Sequence variants of a minibinder against an Actinomycetota thioesterase domain-containing protein

The target was a thioesterase domain-containing protein from Actinomycetota.

Target sequence: MRAGVTYAVVDIAEDGTQHLFTSNGGGALAERMGIAITEATAERVVGTMPVEGNTQPYGLLHGGASCVLAETLGSVGAVLHGQTVDRPFAVGVDINATHHKAARSGLVTGVAVPVHRGRAVATYEVILTDEAGERVCTARITCLLRGA

Starting minibinder sequence: SEEREFIKKFGRQLLKLIESLKKKYPEGKKFTDKLEKLFKKLRANIDDKEKAKKIYEKISKMLEKFMKKNPKKAAQFQLFKMYLYRHYYAIIHQ

Folding the sequences together gives this model.
Amino acid sequence: MRAGVTYAVVDIAEDGTQHLFTSNGGGALAERMGIAITEATAERVVGTMPVEGNTQPYGLLHGGASCVLAETLGSVGAVLHGQTVDRPFAVGVDINATHHKAARSGLVTGVAVPVHRGRAVATYEVILTDEAGERVCTARITCLLRGA
Amino acid sequence: SEEREFIKKFGRQLLKLIESLKKKYPEGKKFTDKLEKLFKKLRANIDDKEKAKKIYEKISKMLEKFMKKNPKKAAQFQLFKMYLYRHYYAIIHQ
């Protein structure tokens, strides 16, 4: 199924264009998870996510939730970079994450910075920290960049 | 066409995002009202690529200036600007 020029934005299959936009920059999932983006450039994307509501069965932050935050922040960076090379659409094609420490409450902060910014591919490293500044997760996301 | 209908739907979603920004940032009413007015003008001109380009560039410059002056609020308007560019890109490549 194709949804016109934004098919590279993966949240569009059945409703076409209905959830391409986010009040928080990541679509319906990011909004449901309480993700908020506080800085957004191709060089640095910063966002937060609450632990509450995003927990695994023992009440610790779900590792998959950390991946969603990392995907969201890295994808915004990749799109902003892609605009500078006339390829303003980005599709995530690989994500890797290592979870170092449990987060029990409060906010987790993610900071995405570029590792590679090409014309076809952009890779961002995303570091997630708890409110004490301790590293919770190290992630890497790679996006394909698309144009017309 | 299918592309034109997609562009109309995308524009409607961007208008909803402006409405959300107006609610989140009521102290910036003068700016967000102007943003909404210009974006509606862009929506009315999606079939005229040259006019759409001029309106887009005006909106883009207005956003850049506002974000520079209001760094604490810049992220949300940068995200709008990101989606605005995608919308514009679709308009000129239809």
């Amino acid at each position: 199924m194709r949804a016109g020029v934004t098919y590279a934005v993966v949240d569009i299959a059945e409703d076409g264009t209905q959830h391409l936009f986010t009040s928080n920059g990541g679509g319906a999932l990011a909004e449901r998870m309480g993700i908020a983006i506080t800085e957004a450039t191709a060089e640095r994307v910063v966002g937060t996510m609450p632990v509450e509501g995003n927990t695994q069965p023992y009440g610790l932050l779900h590792g998959g939730a950390s991946c969603v935050l990392a995907e969201t922040l890295g994808s915004v960076g990749a799109v902003l970079h892609g605009q500078t090379v006339d390829r303003p659409f980005a599709v995530g094609v690989d994500i890797n994450a290592t979870h170092h420490k449990a987060a029990r409450s409060g906010l987790v902060t993610g900071v995405a910075v570029p590792v590679h910014r090409g014309r076809a591919v952009a890779t961002y490293e995303v570091i997630l920290t708890d409110e004490a500044g301790e590293r919770v997760c190290t992630a890497r996301i790679t996006c394909l960049l698309r144009g017309a | 066409s299918e592309e034109r209908e997609f562009i109309k739907k995308f524009g409607r979603q961007l208008l909803k995002l402006i409405e959300s920004l107006k609610k989140k940032y009521p102290e910036g009413k003068k700016f967000t009202d102007k943003l909404e007015k210009l974006f509606k003008k862009l929506r009315a001109n999606i079939d005229d690529k040259e006019k759409a380009k001029k309106i887009y560039e005006k909106i883009s410059k207005m956003l850049e200036k506002f974000m520079k002056k209001n760094p604490k609020k810049a992220a949300q308007f940068q995200l709008f600007k990101m989606y605005l560019y995608r919308h514009y890109y679709a308009i000129i490549h239809q």

All structures here were predicted, and each verdict on binding came from scoring a modelled interface, not from measurement.

The first mutant, R86F/Y89R/A90R in binder helix 4, scored far below the starting sequence. Originally, R86 lay against target F89, A90 against target V5, and Y89 against target P88, F89, G147 and A148, with a hydrogen bond to the A148 backbone. The mutant could not be placed reliably. Losing the tyrosine's broad contact was a plausible cause, though not separable from the other changes.

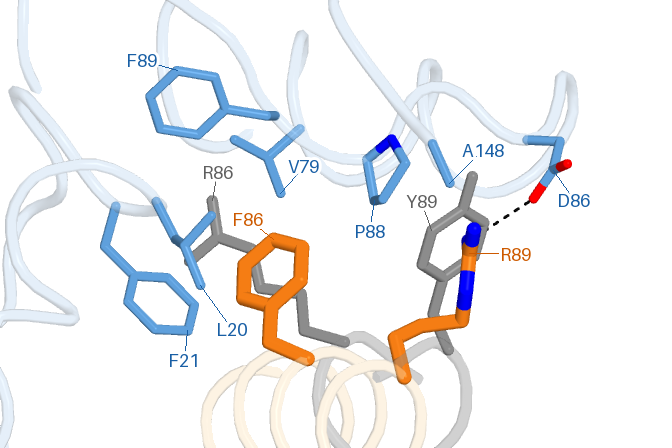
Y89R and R86F near target P88, F89 and A148, with old side chains gray, new ones orange and target residues blue. In every panel, a dashed line is a polar contact in that particular model; a bond that most other predictions lack is treated as absent in the text.

L17M/A90M was predicted to boost binding greatly. In helix 1, L17 had only grazed target T22 and S23, whereas the longer, flexible methionine settled against target F21, S23 and G25. M90 gave up alanine's contact with target V5 and just brushed target F89, so position 17 seemed the likelier contributor, although neither change was tested alone. This mutant became the parent sequence.

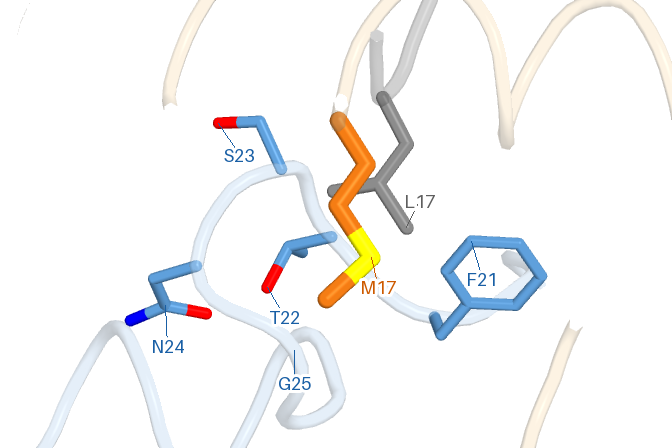
L17M beside the target stretch from F21 to G25.

Q78W/Y85I came out far behind the new parent sequence in the prediction. In helix 4, Q78 had rested on target A40 and L80, and Y85 on target Q83 and P88. No dependable pose emerged to show whether added bulk at 78 or the missing ring at 85 was responsible.

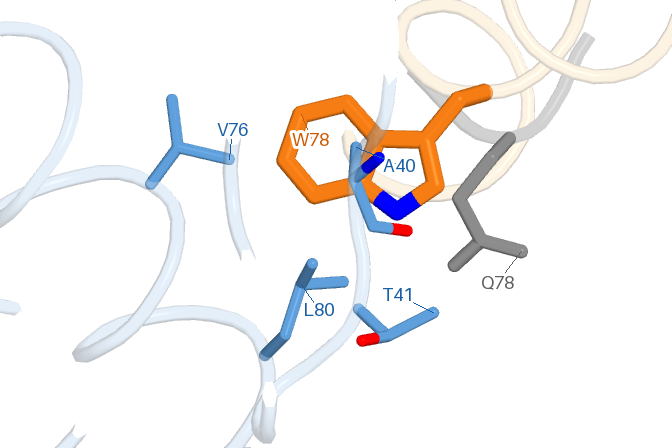
Q78W near target A40, V76 and L80, with the mutant laid onto the parent's pose.

Y89W/M90T scored below the parent sequence. Tryptophan kept the tyrosine's packing partners but traded the hydrogen bond to the target A148 backbone for one to target D86. T90, like methionine, hardly reached target F89. The binder shifted and its M17 left target S23 and G25, suggesting that the changes in helix 4 carried a cost for helix 1.

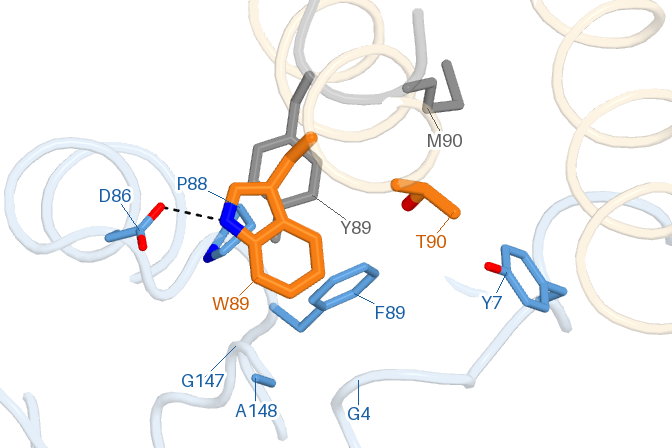
Y89W and M90T with target D86, P88, F89, G147 and A148.

S20L/Y85Q was predicted to diminish binding sharply. Binder S20, in helix 1, had hydrogen-bonded to the backbone of target S23, which a leucine side chain cannot do. Glutamine at 85 removed the ring that had lain on target Q83 and P88. Either loss could have mattered, and the mutant gave no trustworthy pose.

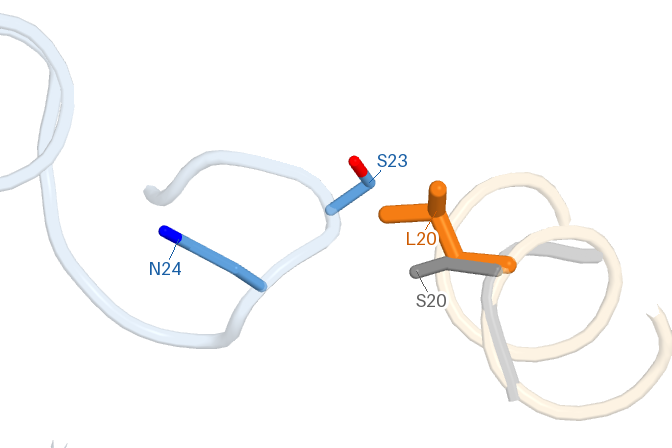
S20L beside target S23 and N24, with the mutant laid onto the parent's pose.

With E2G/Y83M/M90L, the design came out behind in the prediction. Binder position 2 had no lasting target contact either way. Binder Y83 had touched target F21 and G25 and hydrogen-bonded to the G25 backbone; methionine reached target L20 and F21 but lacked that bond. Although L90 gained contact with target V9 and F89, the pose moved, separating binder L14 from target F21 and binder M17 from target S23.

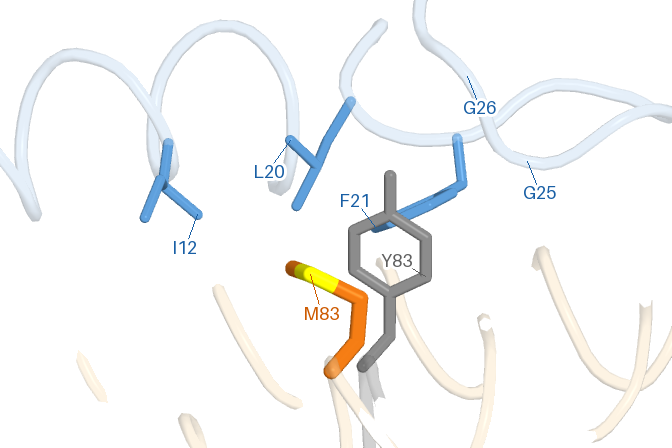
Y83M with target L20, F21 and G25.

E2L/L14K scored far below the parent sequence. Position 2 again stayed off the target, while lysine at 14 lost leucine's contact with target F21. The binder shifted, and its F6, F10 and Q13 lost packing against target L20 or F21. A charged side chain was probably a poor fit for this hydrophobic patch.

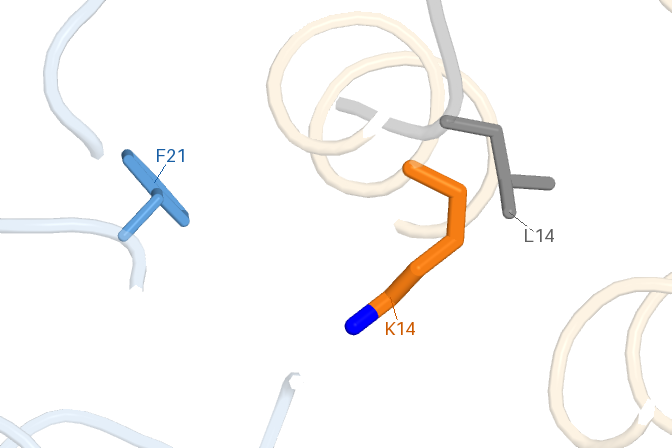
L14K beside target F21.

F6L/F10D was predicted to diminish binding. Both helix 1 rings had covered target L20, with F6 also reaching target V9 and F10 target F21. In the altered pose, L6 merely skimmed target D11, D10 found no stable partner, and binder Q13 and L14 lost contacts too. This again suggested that the patch needed nonpolar cover.

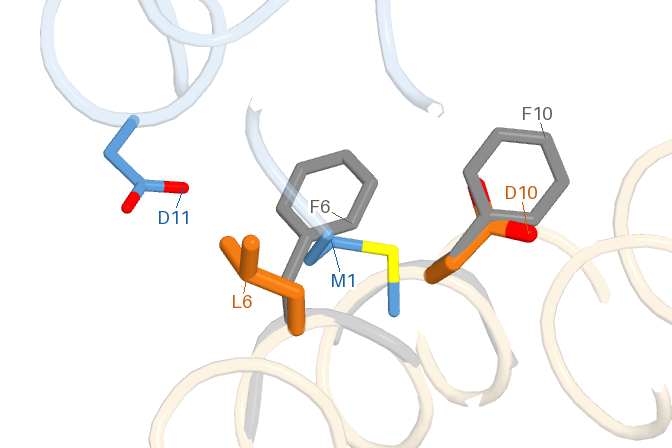
F6L and F10D near target M1 and D11, with the old binder laid onto the new pose.

The prediction put E2N/L14F behind the parent sequence. N2 made no steady contact, and neither did F14, despite being hydrophobic. The binder moved, its Y89 gaining a hydrogen bond to the target D86 backbone while its F6 and Q13 left target L20. Shape apparently mattered at 14 as well as hydrophobicity.

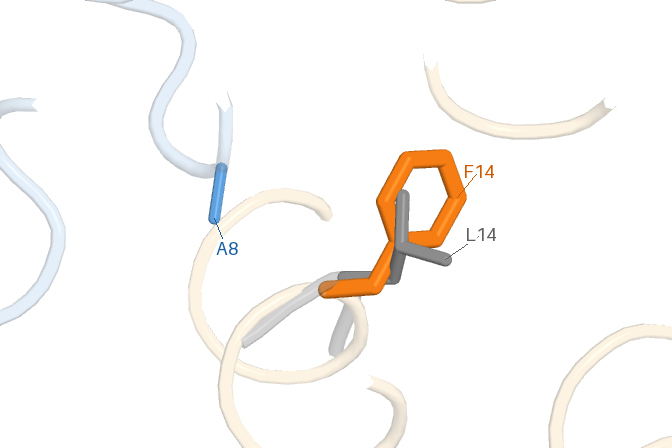
L14F near target A8, with the old binder laid onto the new pose.

E2D/Y83L also scored below the parent sequence. D2 stayed clear of the target. Leucine at 83 still met target F21 and G25 but could not hydrogen-bond to the G25 backbone, and binder L79 lost its own contact with that glycine. As with methionine, nonpolar packing alone seemed insufficient at 83.

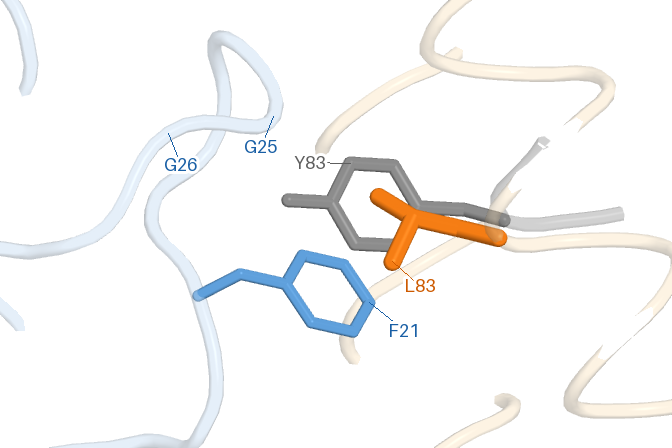
Y83L with target F21, G25 and G26.

L14M/A75N came out behind in the prediction. Methionine preserved the contact with target F21. In helix 4, A75 had sat against target T38 and E39; asparagine kept E39 and hydrogen-bonded to the T38 backbone. Binder S20 also gained a bond to target N24, so the contacts did not explain the decline.

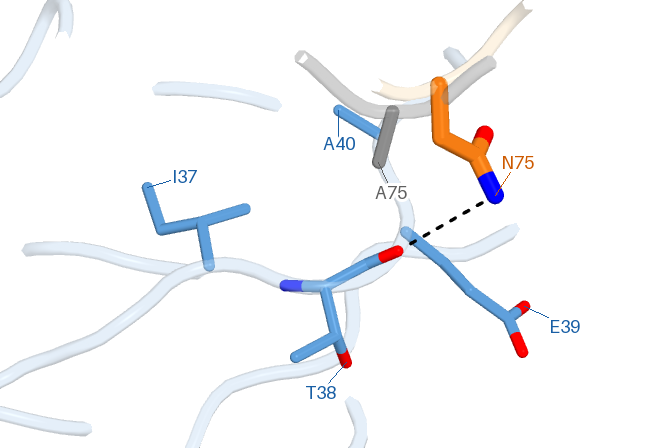
A75N beside the target strand from I37 to A40.

F6I/K9E was predicted to diminish binding. Isoleucine met target V10 and I12 in place of V9 and L20, and glutamate lost the lysine's faint contact with target L20. Binder Q13 no longer bonded to the target F21 backbone, and binder A75 left target E39. Uncovering L20 may have contributed.

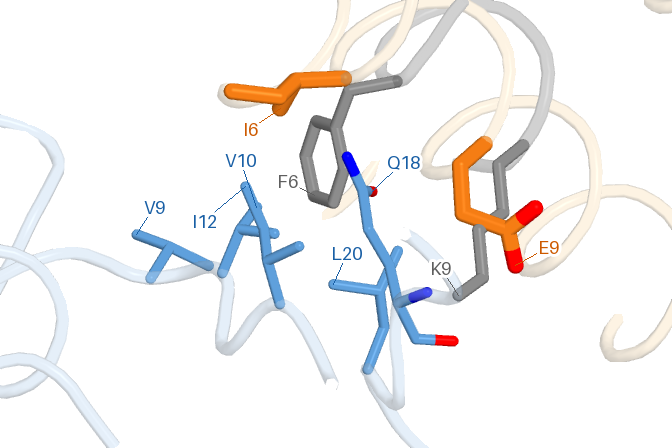
F6I and K9E with target V9, V10, I12 and L20.

Q78W/R86N scored about level with the parent sequence and was not kept. Tryptophan stayed on target A40 and exchanged target L80 for E39. Asparagine retained contact with target F89 and added hydrogen bonds to target Q83 and the P88 backbone, without a net benefit for the pair. Since W78 was tolerated here, Y85I became the likelier culprit in Q78W/Y85I, although N86 could have masked a cost.

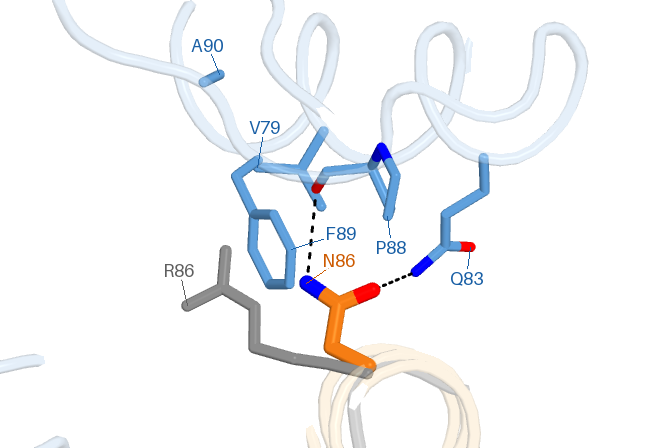
R86N with target Q83, P88 and F89.

K16A/M17F left predicted binding essentially unchanged, and the parent sequence stayed. Position 16 only grazed target S23 as either residue. Phenylalanine covered target F21, S23 and G25 as methionine had and added N24, while binder L79 lost target G25. Position 17 appeared to accept either hydrophobic residue that reached along this loop.

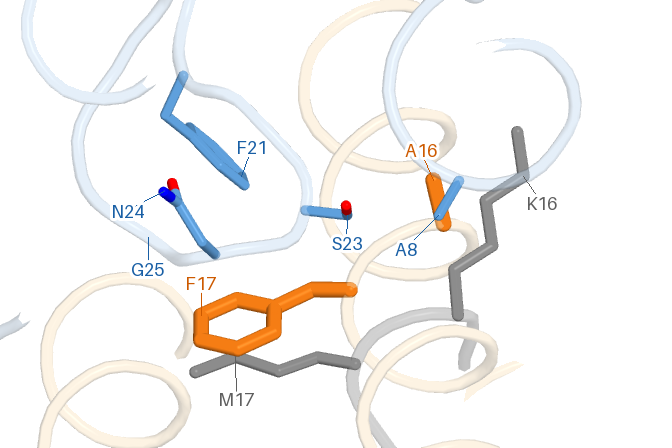
M17F and K16A with target F21, S23, N24 and G25.

Q76Y/Y83M fell far behind in the prediction. The changes removed hydrogen bonds from binder Q76 to the target I37 backbone and from binder Y83 to the target G25 backbone. In the displaced pose, Y76 lay on target I12, M83 scarcely met target Y7, and binder F10 and Q13 lost contacts around target F21. Those bonds may have helped hold helix 4 in register.

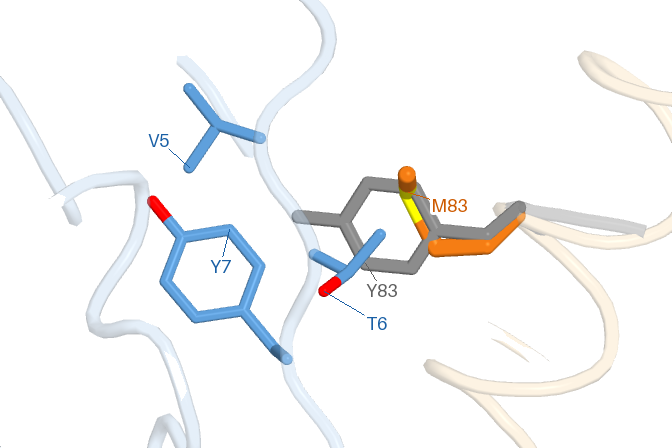
Y83M near target V5, T6 and Y7, with the old binder laid onto the new pose.

F10Y/M90L/I92R scored above the parent sequence and replaced it. Tyrosine kept an aromatic ring on target L20 and F21, and leucine sat against target F89, which methionine had only brushed. I92 had lacked a stable partner, whereas arginine formed a salt bridge with target D86. Binder Y85 gained a hydrogen bond to the target Q83 backbone as binder M82 lost its bond to that residue. Charge pairing and closer packing were both plausible contributors, but neither was isolated.

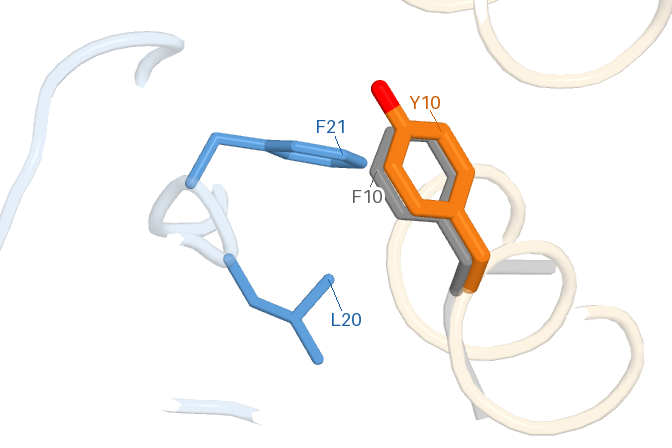
F10Y with target L20 and F21.

Y83H/R86A was predicted to boost binding over that new parent sequence, and both changes were kept. Unlike leucine or methionine, histidine preserved the hydrogen bond to the target G25 backbone, along with packing against target F21 and G25. Alanine still touched target F89, though arginine's bond to the target P88 backbone was gone. Binder K24 gained a hydrogen bond to target N24, and the binder M82 backbone regained its bond to target Q83. The smaller side chains may together have let the helices seat better.

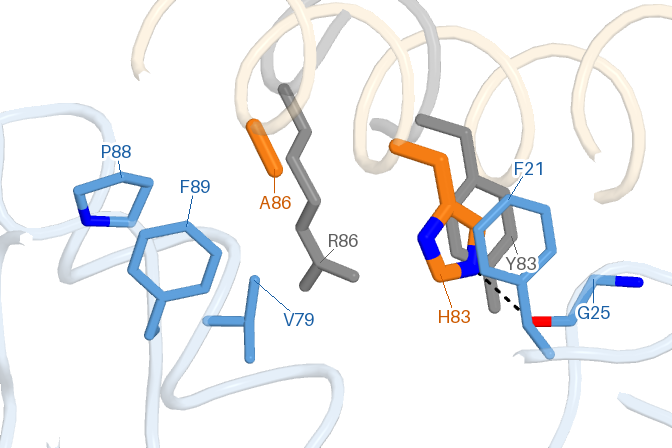
Y83H and R86A with target F21, G25, V79, P88 and F89.

The best design overall carried F10Y/L17M/Y83H/R86A/A90L/I92R. It scored far above the start, and its interface was predicted with confidence.

Final sequence: SEEREFIKKYGRQLLKMIESLKKKYPEGKKFTDKLEKLFKKLRANIDDKEKAKKIYEKISKMLEKFMKKNPKKAAQFQLFKMHLYAHYYLIRHQ

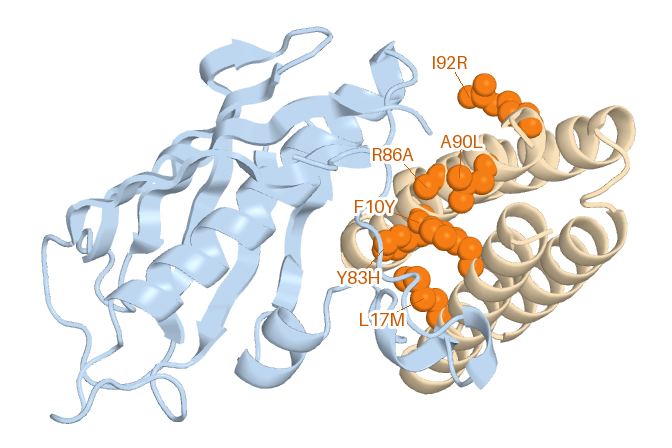
The final complex, with the target pale blue, the binder pale orange and side chains that differ from the start as orange spheres.

Taken together, the predictions favored a binder that covered the target's L20 to G25 loop with helix 1. That meant aromatic rings at binder positions 6 and 10, leucine at 14, and methionine or phenylalanine at 17, with Q13, S20 and K24 supplying hydrogen bonds. From helix 4, binder position 83 did best with a ring able to hydrogen-bond to the target G25 backbone, either histidine or tyrosine.

Elsewhere on helix 4, the favored design kept A75, Q78 and L79 against the target's I37 to A40 strand and M82 against target V79 and L80. Binder tyrosines 85 and 89 combined packing around target P88 with hydrogen bonds. Alanine sufficed at binder position 86, joining L90 against target F89, and binder R92 paired with target D86.

The predictions disfavored mutants that put charge at binder positions 10 or 14, placed a purely nonpolar side chain at 83, replaced either of those tyrosines, or removed the hydrogen-bonding side chains at 20 or 76. Because every mutant combined changes, these preferences for individual positions remained inferences.